The target is a baseplate J/gp47 family protein from Symbiopectobacterium.

Target sequence: MAGVTSAYVYPLRRGLGTVDVVITSADGLPSTDIISALRTYIDDVRPVTAKNTMVLGTTVKTIDITVWVLLNGISLADATAAIITALTDYIKTLAPGDPFIRSQAEMIISQVSGVVDRNITLPAVNVYPVTDENKIEWMRAGNIEVVAL

Starting minibinder sequence: GISREEILEMLKRYVDLGFKLAERGIPIKPIELEVEGNRVKIRYEVGGESKEEEFPYSREEFNEALERILENL

A model of the two together, with the target as the first chain:
Amino acid sequence: MAGVTSAYVYPLRRGLGTVDVVITSADGLPSTDIISALRTYIDDVRPVTAKNTMVLGTTVKTIDITVWVLLNGISLADATAAIITALTDYIKTLAPGDPFIRSQAEMIISQVSGVVDRNITLPAVNVYPVTDENKIEWMRAGNIEVVAL
Amino acid sequence: GISREEILEMLKRYVDLGFKLAERGIPIKPIELEVEGNRVKIRYEVGGESKEEEFPYSREEFNEALERILENL
């Protein structure tokens, strides 16, 4: 049973007058009891400068990646393992609400020894998280496929 | 580990910190709270440097950590 609870407070995340709070747990969203109690507290104590506050849980957004690589001095199997590790580590650094930036991922792949060139074909563009009143997307690594040129 | 009631109290103090920081009108990177077992970890950035505090939970120690963070930022 996971006992990890994480929270992020984002002062001014959406500009002046905003404070956003994102709450997570290792088992998924925290219980509705905690979210409701926190919203009640905020409604009771809200300063005039924080007129617009969101309390959000998270929902998983899985990122599948396909990358074409040109290799020198490394096997495809070894390159694939290194790239999967590097991309998984990158995705783990993304906080709730952080986008997956394709150019950042390509830079990371380029830093793997033996990779001469690379091109991420999936996703073809940056992936931006969706937010609603209750949830914000939090990126997770999905299937990572590496194809040699 | 840390009870559900204790977690709610931590979150309330954490929200209070967020309100105080927001009143300064200067955007900062989010302050991250992580709870695992009986341990609390808080990560934040001051002057471009990452800072991290980790300790066993107690109400007094948690409140003191938040006061230090407010003073450092």
């Amino acid at each position: 049973m996971a006992g990890v609870t994480s929270a992020y407070v984002y002062p001014l995340r959406r500009g002046l007058g905003t404070v956003d709070v994102v709450i997570t747990s290792a088992d998924g969203l925290p219980s509705t009891d905690i979210i409701s109690a926190l919203r009640t507290y905020i409604d009771d104590v809200r300063p005039v400068t924080a007129k617009n506050t969101m309390v959000l849980g998270t929902t998983v957004k899985t990122i599948d990646i396909t990358v074409w690589v040109l290799l020198n001095g490394i096997s495809l199997a070894d390159a694939t393992a290194a790239i999967i590790t590097a991309l998984t580590d990158y995705i783990k650094t993304l906080a709730p609400g952080d986008p997956f930036i394709r150019s950042q991922a390509e830079m990371i792949i380029s830093q793997v020894s033996g990779v001469v060139d690379r091109n991420i074909t999936l996703p073809a563009v940056n992936v931006y998280p969706v937010t609603d009143e209750n949830k914000i997307e939090w990126m997770r690594a999905g299937n990572i496929e590496v194809v040699a040129l | 580990g840390i009870s559900r009631e204790e977690i709610l109290e931590m979150l309330k103090r954490y929200v209070d910190l967020g309100f105080k920081l927001a009143e300064r009108g200067i955007p900062i990177k989010p302050i991250e709270l992580e709870v695992e077992g009986n341990r609390v970890k808080i990560r934040y950035e001051v002057g471009g440097e990452s800072k991290e505090e980790e300790f066993p939970y107690s109400r007094e120690e948690f409140n003191e950590a938040l006061e230090r963070i407010l003073e450092n930022l």

All structures and binding outcomes described here are computational predictions, and none has been measured.

## Mutant 1

The binder mutant R13K/D16T/L33F is disfavored by the calculation, so the starting design remains the baseline. On helix 1, binder R13 and D16 both hydrogen-bond to target Y41. Lysine loses that bond, while threonine keeps its bond but no longer rests against the tyrosine. On strand 1, binder F33 meets target A7 as leucine did. The reduced contact with target Y41 may explain the loss, though no mutation is isolated.

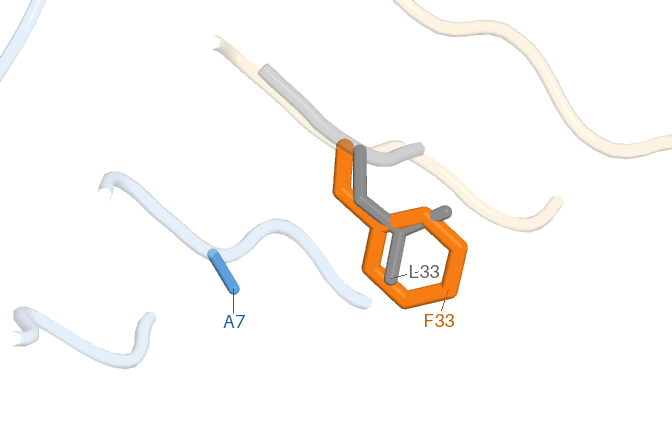
L33F beside target A7, with the old side chain in gray, the new one in orange and the target in blue. Dashes in these pictures mark polar contacts in a single prediction; the text counts only contacts that most of the models share.

## Mutant 2

R4T/F19Q/P30Y comes out about level with the baseline and is not kept. R4T gives up helix 1 contact with target I34. F19Q trades nonpolar contact with target V19, P47 and A50 for hydrogen bonds to target R46 and T53. In the binder's loop, Y30 extends beyond target Y10 to Y8 and A95. These gains and losses may cancel.

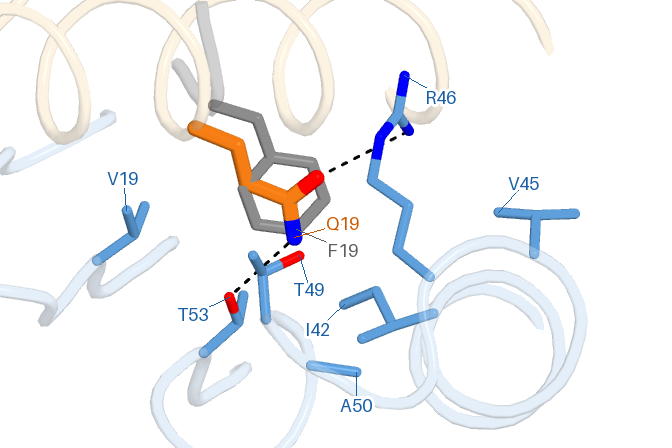
F19Q among target V19, R46, A50 and T53.

## Mutant 3

The calculation strongly disfavors L8Y/Y14F/A22V/L33E. The binder cannot be placed reliably, so its new contacts are unknown. In the baseline, binder L8 meets target A37, Y14 meets target Y8 and V9, and A22 meets target P11 and L12. Binder L33 lies against target A7 and hydrogen-bonds to its backbone. A charge beside that strand pairing could be costly, but any of the mutations may contribute.

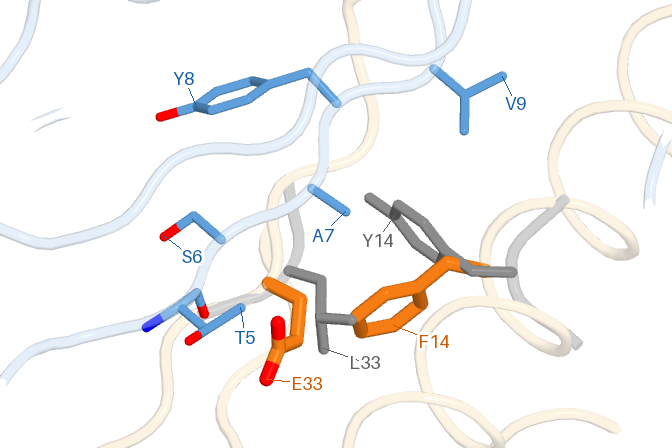
L33E and Y14F along target T5 through V9.

## Mutant 4

E23F is neither favored nor disfavored, and the baseline stands. The helix 1 glutamate only grazes target P47, and phenylalanine finds no lasting partner. An aromatic ring seems to add little this far toward the rim of the interface.

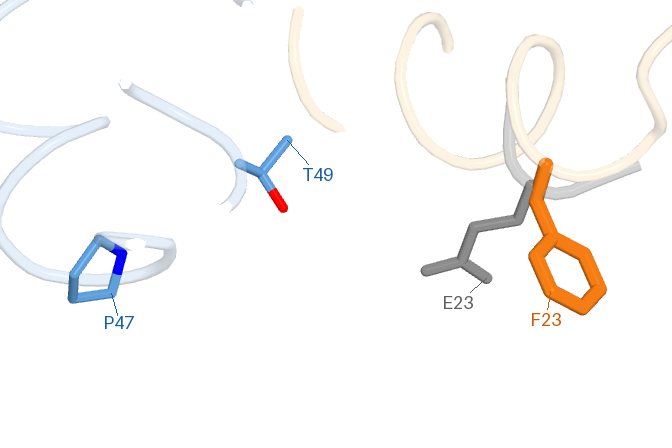
E23F near target P47 and T49.

## Mutant 5

With F19Y/I26V/L33F, the calculation shows no clear preference, and the baseline stays. Binder Y19 retains the ring's contacts with target V19, P47 and A50, reaches target R46 and hydrogen-bonds to target T53, yet these additions bring no net gain. The loop's V26 skims target L12 as isoleucine did, and binder F33 preserves the pairing with target A7. Tolerance of L33F here points toward the helix mutations as the problem in mutant 1.

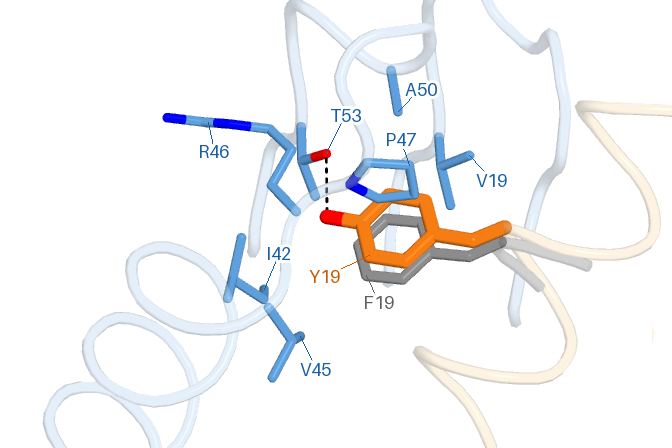
F19Y among target V19, R46, P47, A50 and T53.

## Mutant 6

L8R/L21R/A22D is strongly disfavored by the calculation. All three mutations put charges at nonpolar positions of helix 1. Binder R8 still lies against target A37 and adds I34, but binder R21 and D22 lose the patch formed by target P11 and L12. The hydrogen bond from binder R13 to target Y41 also goes, while binder D16 gains a salt bridge to target R46. Losing the nonpolar patch is a plausible cause.

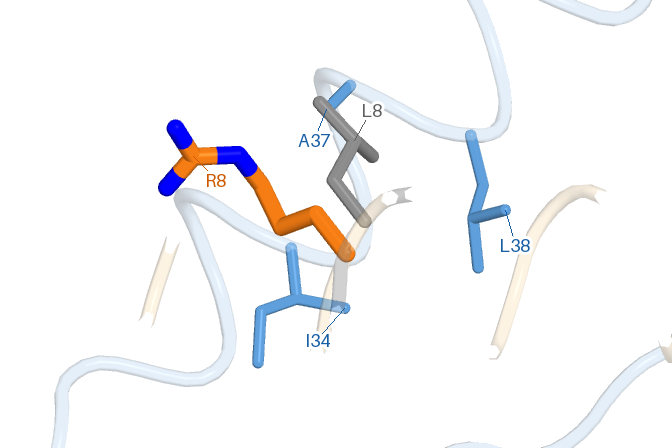
L8R beside target I34, A37 and L38.

## Mutant 7

I28V makes little difference to the calculation and is not adopted. Shortened by a carbon, this binder loop residue shifts its contact from target P11 to target L12 and R13. Either arrangement appears to serve about equally well.

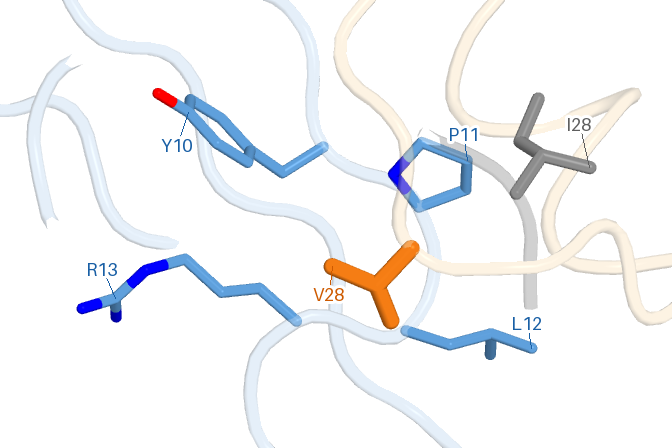
I28V near target Y10 through R13, with the old binder laid onto the new pose.

## Mutant 8

The loop mutant P27L/I28L/I31V roughly ties with the baseline and is set aside. Binder L27 maintains contact with target L12, whereas binder L28 loses target P11. Binder V31 keeps both its packing and its backbone hydrogen bond with target V9. Nearby, binder Y14 gains a hydrogen bond to the target A7 backbone, and binder E32 loses its bond to target Y8. The intact backbone pairing may be what makes these swaps tolerable.

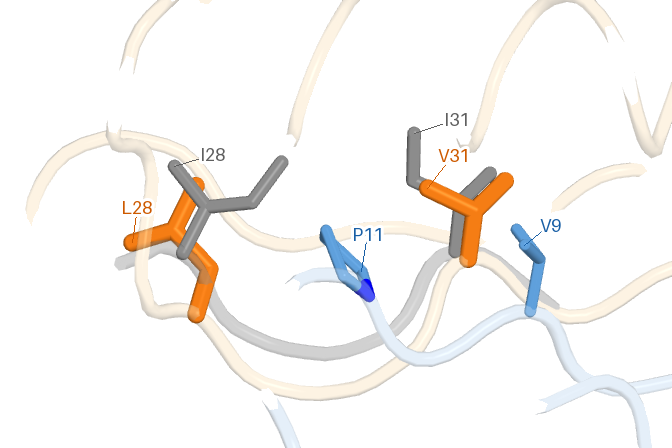
I31V and I28L beside target V9 and P11.

## Mutant 9

Y14L is favored by the calculation and becomes the baseline. The helix 1 tyrosine lay against target Y8 and V9, whereas leucine touches only V9. Binder L33 also loses its packing against target A7. The gain belongs to this single mutation, but the contacts do not explain it. Perhaps a smaller, fully nonpolar side chain fits more easily against the target strand.

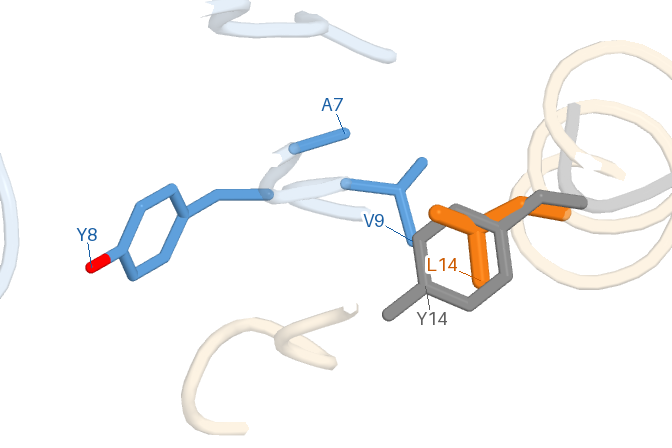
Y14L beside target A7, Y8 and V9.

## Mutant 10

Against the Y14L baseline, R13I/I28Q/P30R is neither favored nor disfavored and is not retained. R13I removes a hydrogen bond to target Y41, and I28Q loosens contact with target P11. Binder R30 leaves target Y8, stays on Y10 and reaches A95. Both it and binder K29 form salt bridges with target D98. Such pairs compete with water, which may limit their benefit.

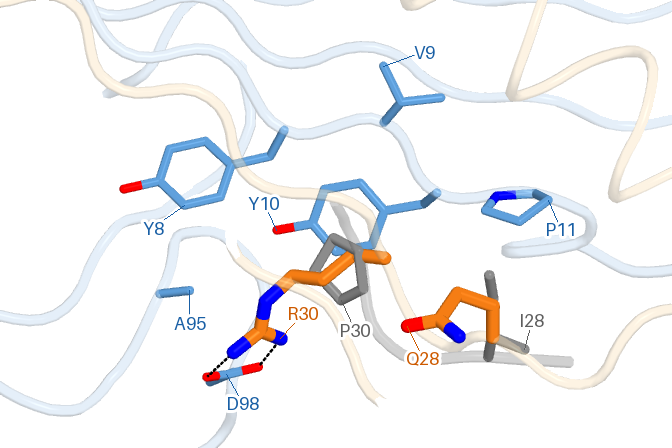
P30R and I28Q near target Y8, Y10, P11, A95 and D98.

## Mutant 11

The calculation disfavors G25M. In the loop after helix 1, glycine only brushes target L12 and L16. Methionine settles against target L16, while binder I28 moves from target P11 to L12. The contacts offer no clear reason for the loss, though the loop may accommodate this particular side chain poorly.

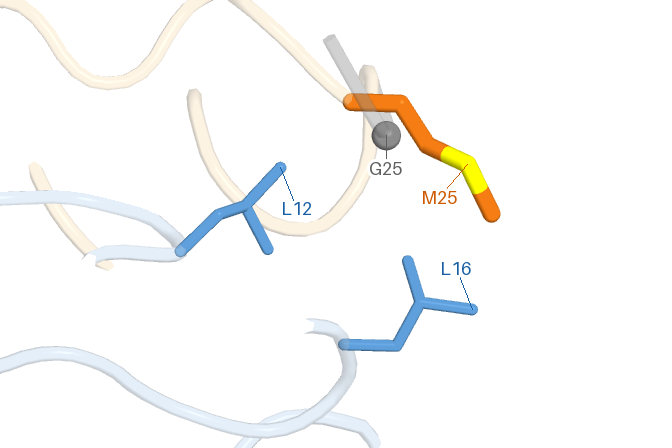
G25M near target L12 and L16.

## Mutant 12

I26V/I31L/L33E is heavily disfavored, and no dependable arrangement of the complex emerges. In the baseline, binder I31 and L33 make backbone hydrogen bonds to target V9 and A7, respectively. I26V was tolerated in mutant 5, whereas L33E also appeared in the large loss of mutant 3. Glutamate at the strand pairing is therefore the leading suspect, although I31L cannot be excluded.

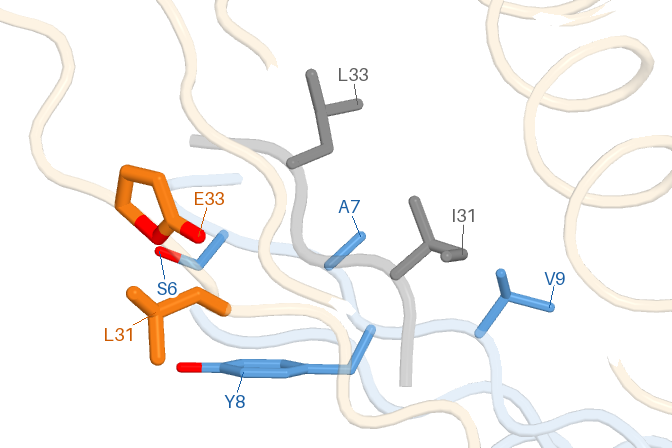
L33E and I31L along target S6 through V9, with the mutant laid onto the earlier design's pose.

## Mutant 13

I2K/L11I/E23I leaves the prediction essentially unchanged and is not carried forward. On helix 1, I11 keeps leucine's contact with target L38 and adds target A7 and I23. Binder K2 and I23 have no persistent partners, and binder I28 loses target P11. The broader nonpolar contact at binder position 11 yields no net advantage in this combination.

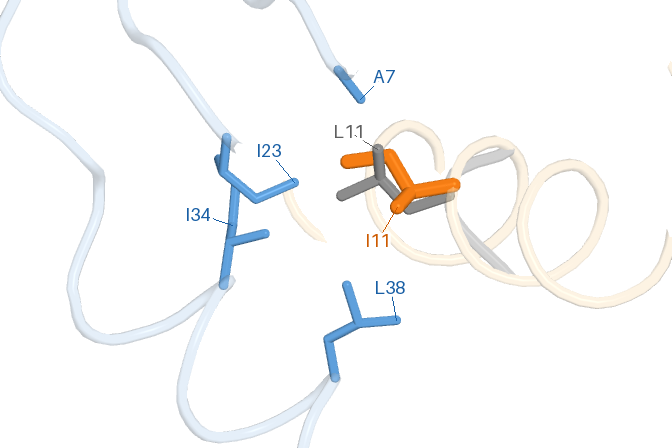
L11I among target A7, I23, I34 and L38.

## Mutant 14

For G25E the calculation is indifferent, so glycine stays. Glutamate leans on target L16, as methionine did, and binder A22 loses target P11. This loop position evidently does not require glycine, so the G25M result is unlikely to reflect merely the addition of a side chain.

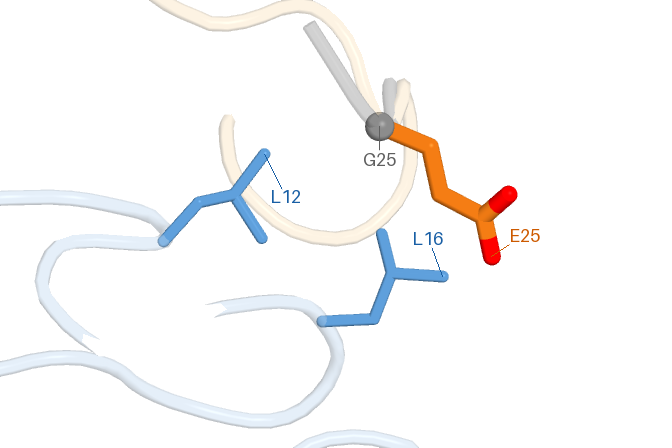
G25E near target L12 and L16.

## Mutant 15

F19W is about as favorable as the baseline and does not replace it. Tryptophan stays on target V19, exchanges target R46, P47 and A50 for I42 and T49, and hydrogen-bonds to target T53. Meanwhile, binder A22 and I28 lose target P11, and binder D16 no longer rests against target Y41. Making room for the larger ring may cost as much as it returns.

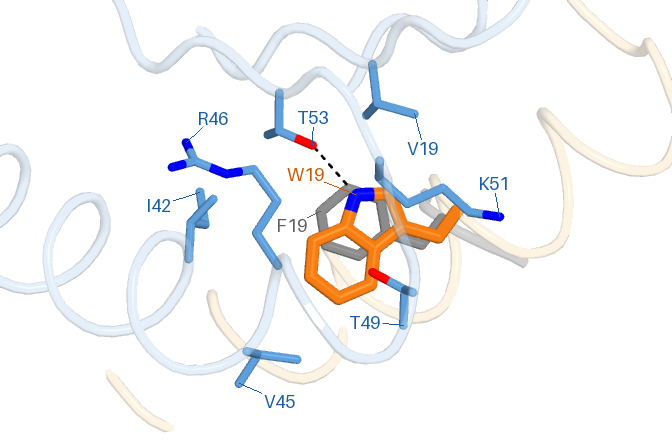
F19W among target V19, I42, R46, T49 and T53.

## Mutant 16

The calculation favors L11I/V15I/F19W/P27K, and all four mutations join Y14L in the baseline. Binder I11 adds target A7 and I23 to its contact with target L38, and V15I shifts contact from target L38 and I42 to V21. Binder W19 now lies against target G17, T18, V19, K51 and N52, with a hydrogen bond to T53. In the loop, K27 meets target L12 more fully than proline did.

Neither F19W alone nor L11I in mutant 13 gave a gain. The neighboring helix residues may together seat the tryptophan differently, but their effect cannot be separated from that of P27K.

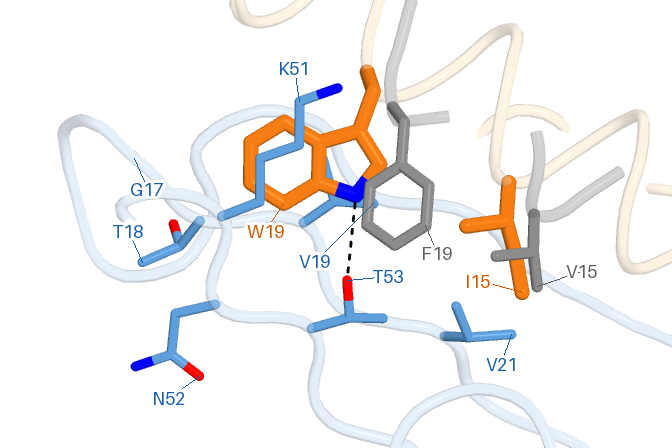
F19W and V15I among target G17, T18, V19, V21, K51, N52 and T53.

## Mutant 17

I11L/K12Q/E36S comes out even with this baseline and is not kept. Restoring leucine at binder position 11 drops target A7 but preserves target I23 and L38, suggesting that isoleucine is not essential. Binder Q12 lies against target Y41 as lysine did. On strand 1, the shorter S36 only skims target V4 and its neighbors. A new salt bridge from binder E23 to target R46 may offset these losses.

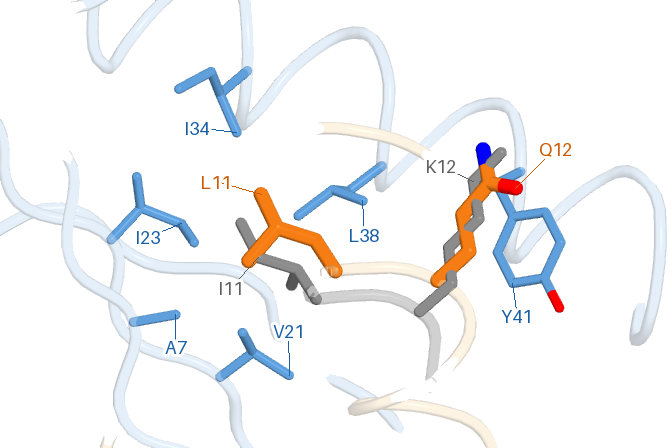
I11L and K12Q near target A7, I23, L38 and Y41.

## Mutant 18

I15A is neither favored nor disfavored by the calculation, and isoleucine remains. Alanine replaces firm contact with target V21 by light touches on target V9, V19 and V21. Binder E9 gains a hydrogen bond to target Y41, and binder W19 reaches target A50. This tolerance argues against bulk at position 15 as the sole source of mutant 16's gain.

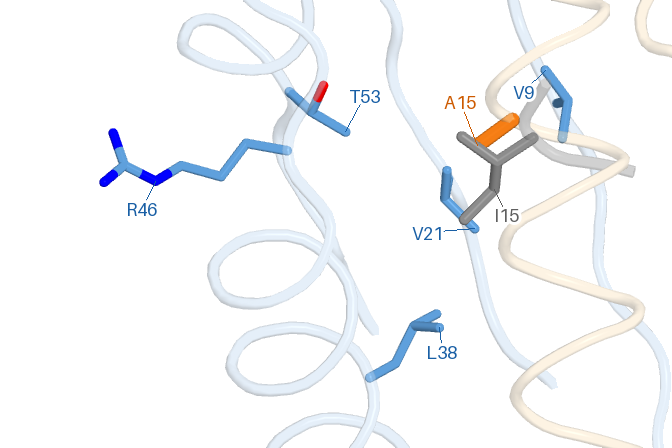
I15A near target V9, V21 and L38.

## Mutant 19

I7L/I31P/N63D is favored by the calculation and is carried forward. On helix 1, L7 keeps target T5 and extends to the nonpolar target L29 and I34. Binder P31 retains the backbone hydrogen bond with target V9, presumably through its carbonyl since proline lacks an amide hydrogen, and also nestles against that valine. Binder L14 gains target A7 and binder E32 hydrogen-bonds to target S6, while binder I28 loses target P11.

Position 63, on binder helix 2, has no stable target contact before or after. Wider helix packing and a stiffer entry into strand 1 are both plausible explanations, and neither is isolated.

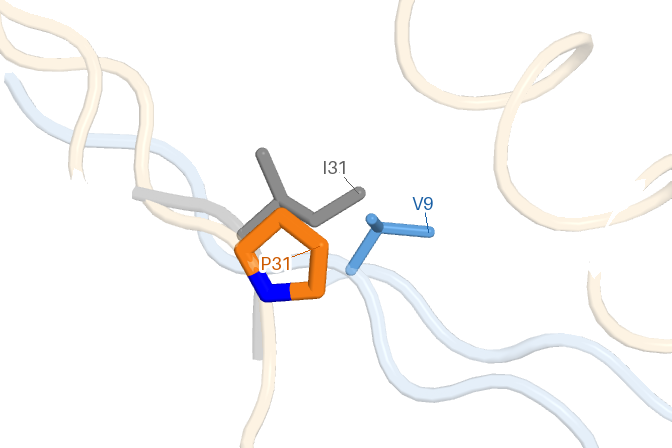
I31P beside target V9.

## Final design

Mutant 19 is the best design overall and is strongly favored over the start, with a confidently predicted interface. It carries I7L/L11I/Y14L/V15I/F19W/P27K/I31P/N63D.

Final sequence: GISREELLEMIKRLIDLGWKLAERGIKIKPPELEVEGNRVKIRYEVGGESKEEEFPYSREEFDEALERILENL

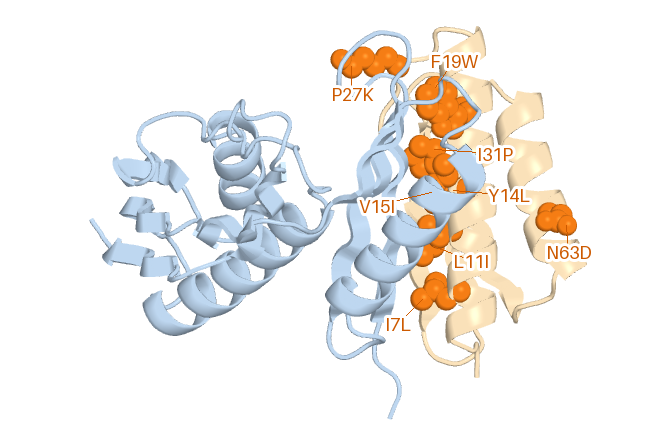
The final complex, with the target in pale blue, the binder in pale orange and side chains that differ from the start as orange spheres.

## What the target wants

The predictions favor a binder with a nonpolar helix face beside a strand that pairs with the target's backbone. On the helix, aliphatic L7, L8 and I11 cover the surface around target I23, L29, I34 and L38. Binder position 14, facing target A7 and V9, prefers leucine to tyrosine, the only gain traced to a single mutation. Position 15 accepts alanine as well as isoleucine. Binder W19 combines broad packing with a hydrogen bond to target T53, though it is favored only alongside other mutations.

Binder positions 31, 33 and 35 make backbone hydrogen bonds to target V9, A7 and T5, respectively. The favored arrangement has proline at 31 and a hydrophobic residue at 33, with binder E32 hydrogen-bonding to target S6 and Y8. Nonpolar binder L21 and A22 cover target P11 and L12.

The predictions argue against glutamate at binder position 33, charges at 8, 21 and 22 together, and possibly the R13K/D16T pair near target Y41, although each warning comes from combined mutations. Methionine at binder position 25 is disfavored on its own. Added bulk at position 23 and salt bridges to target D98 show no net predicted benefit.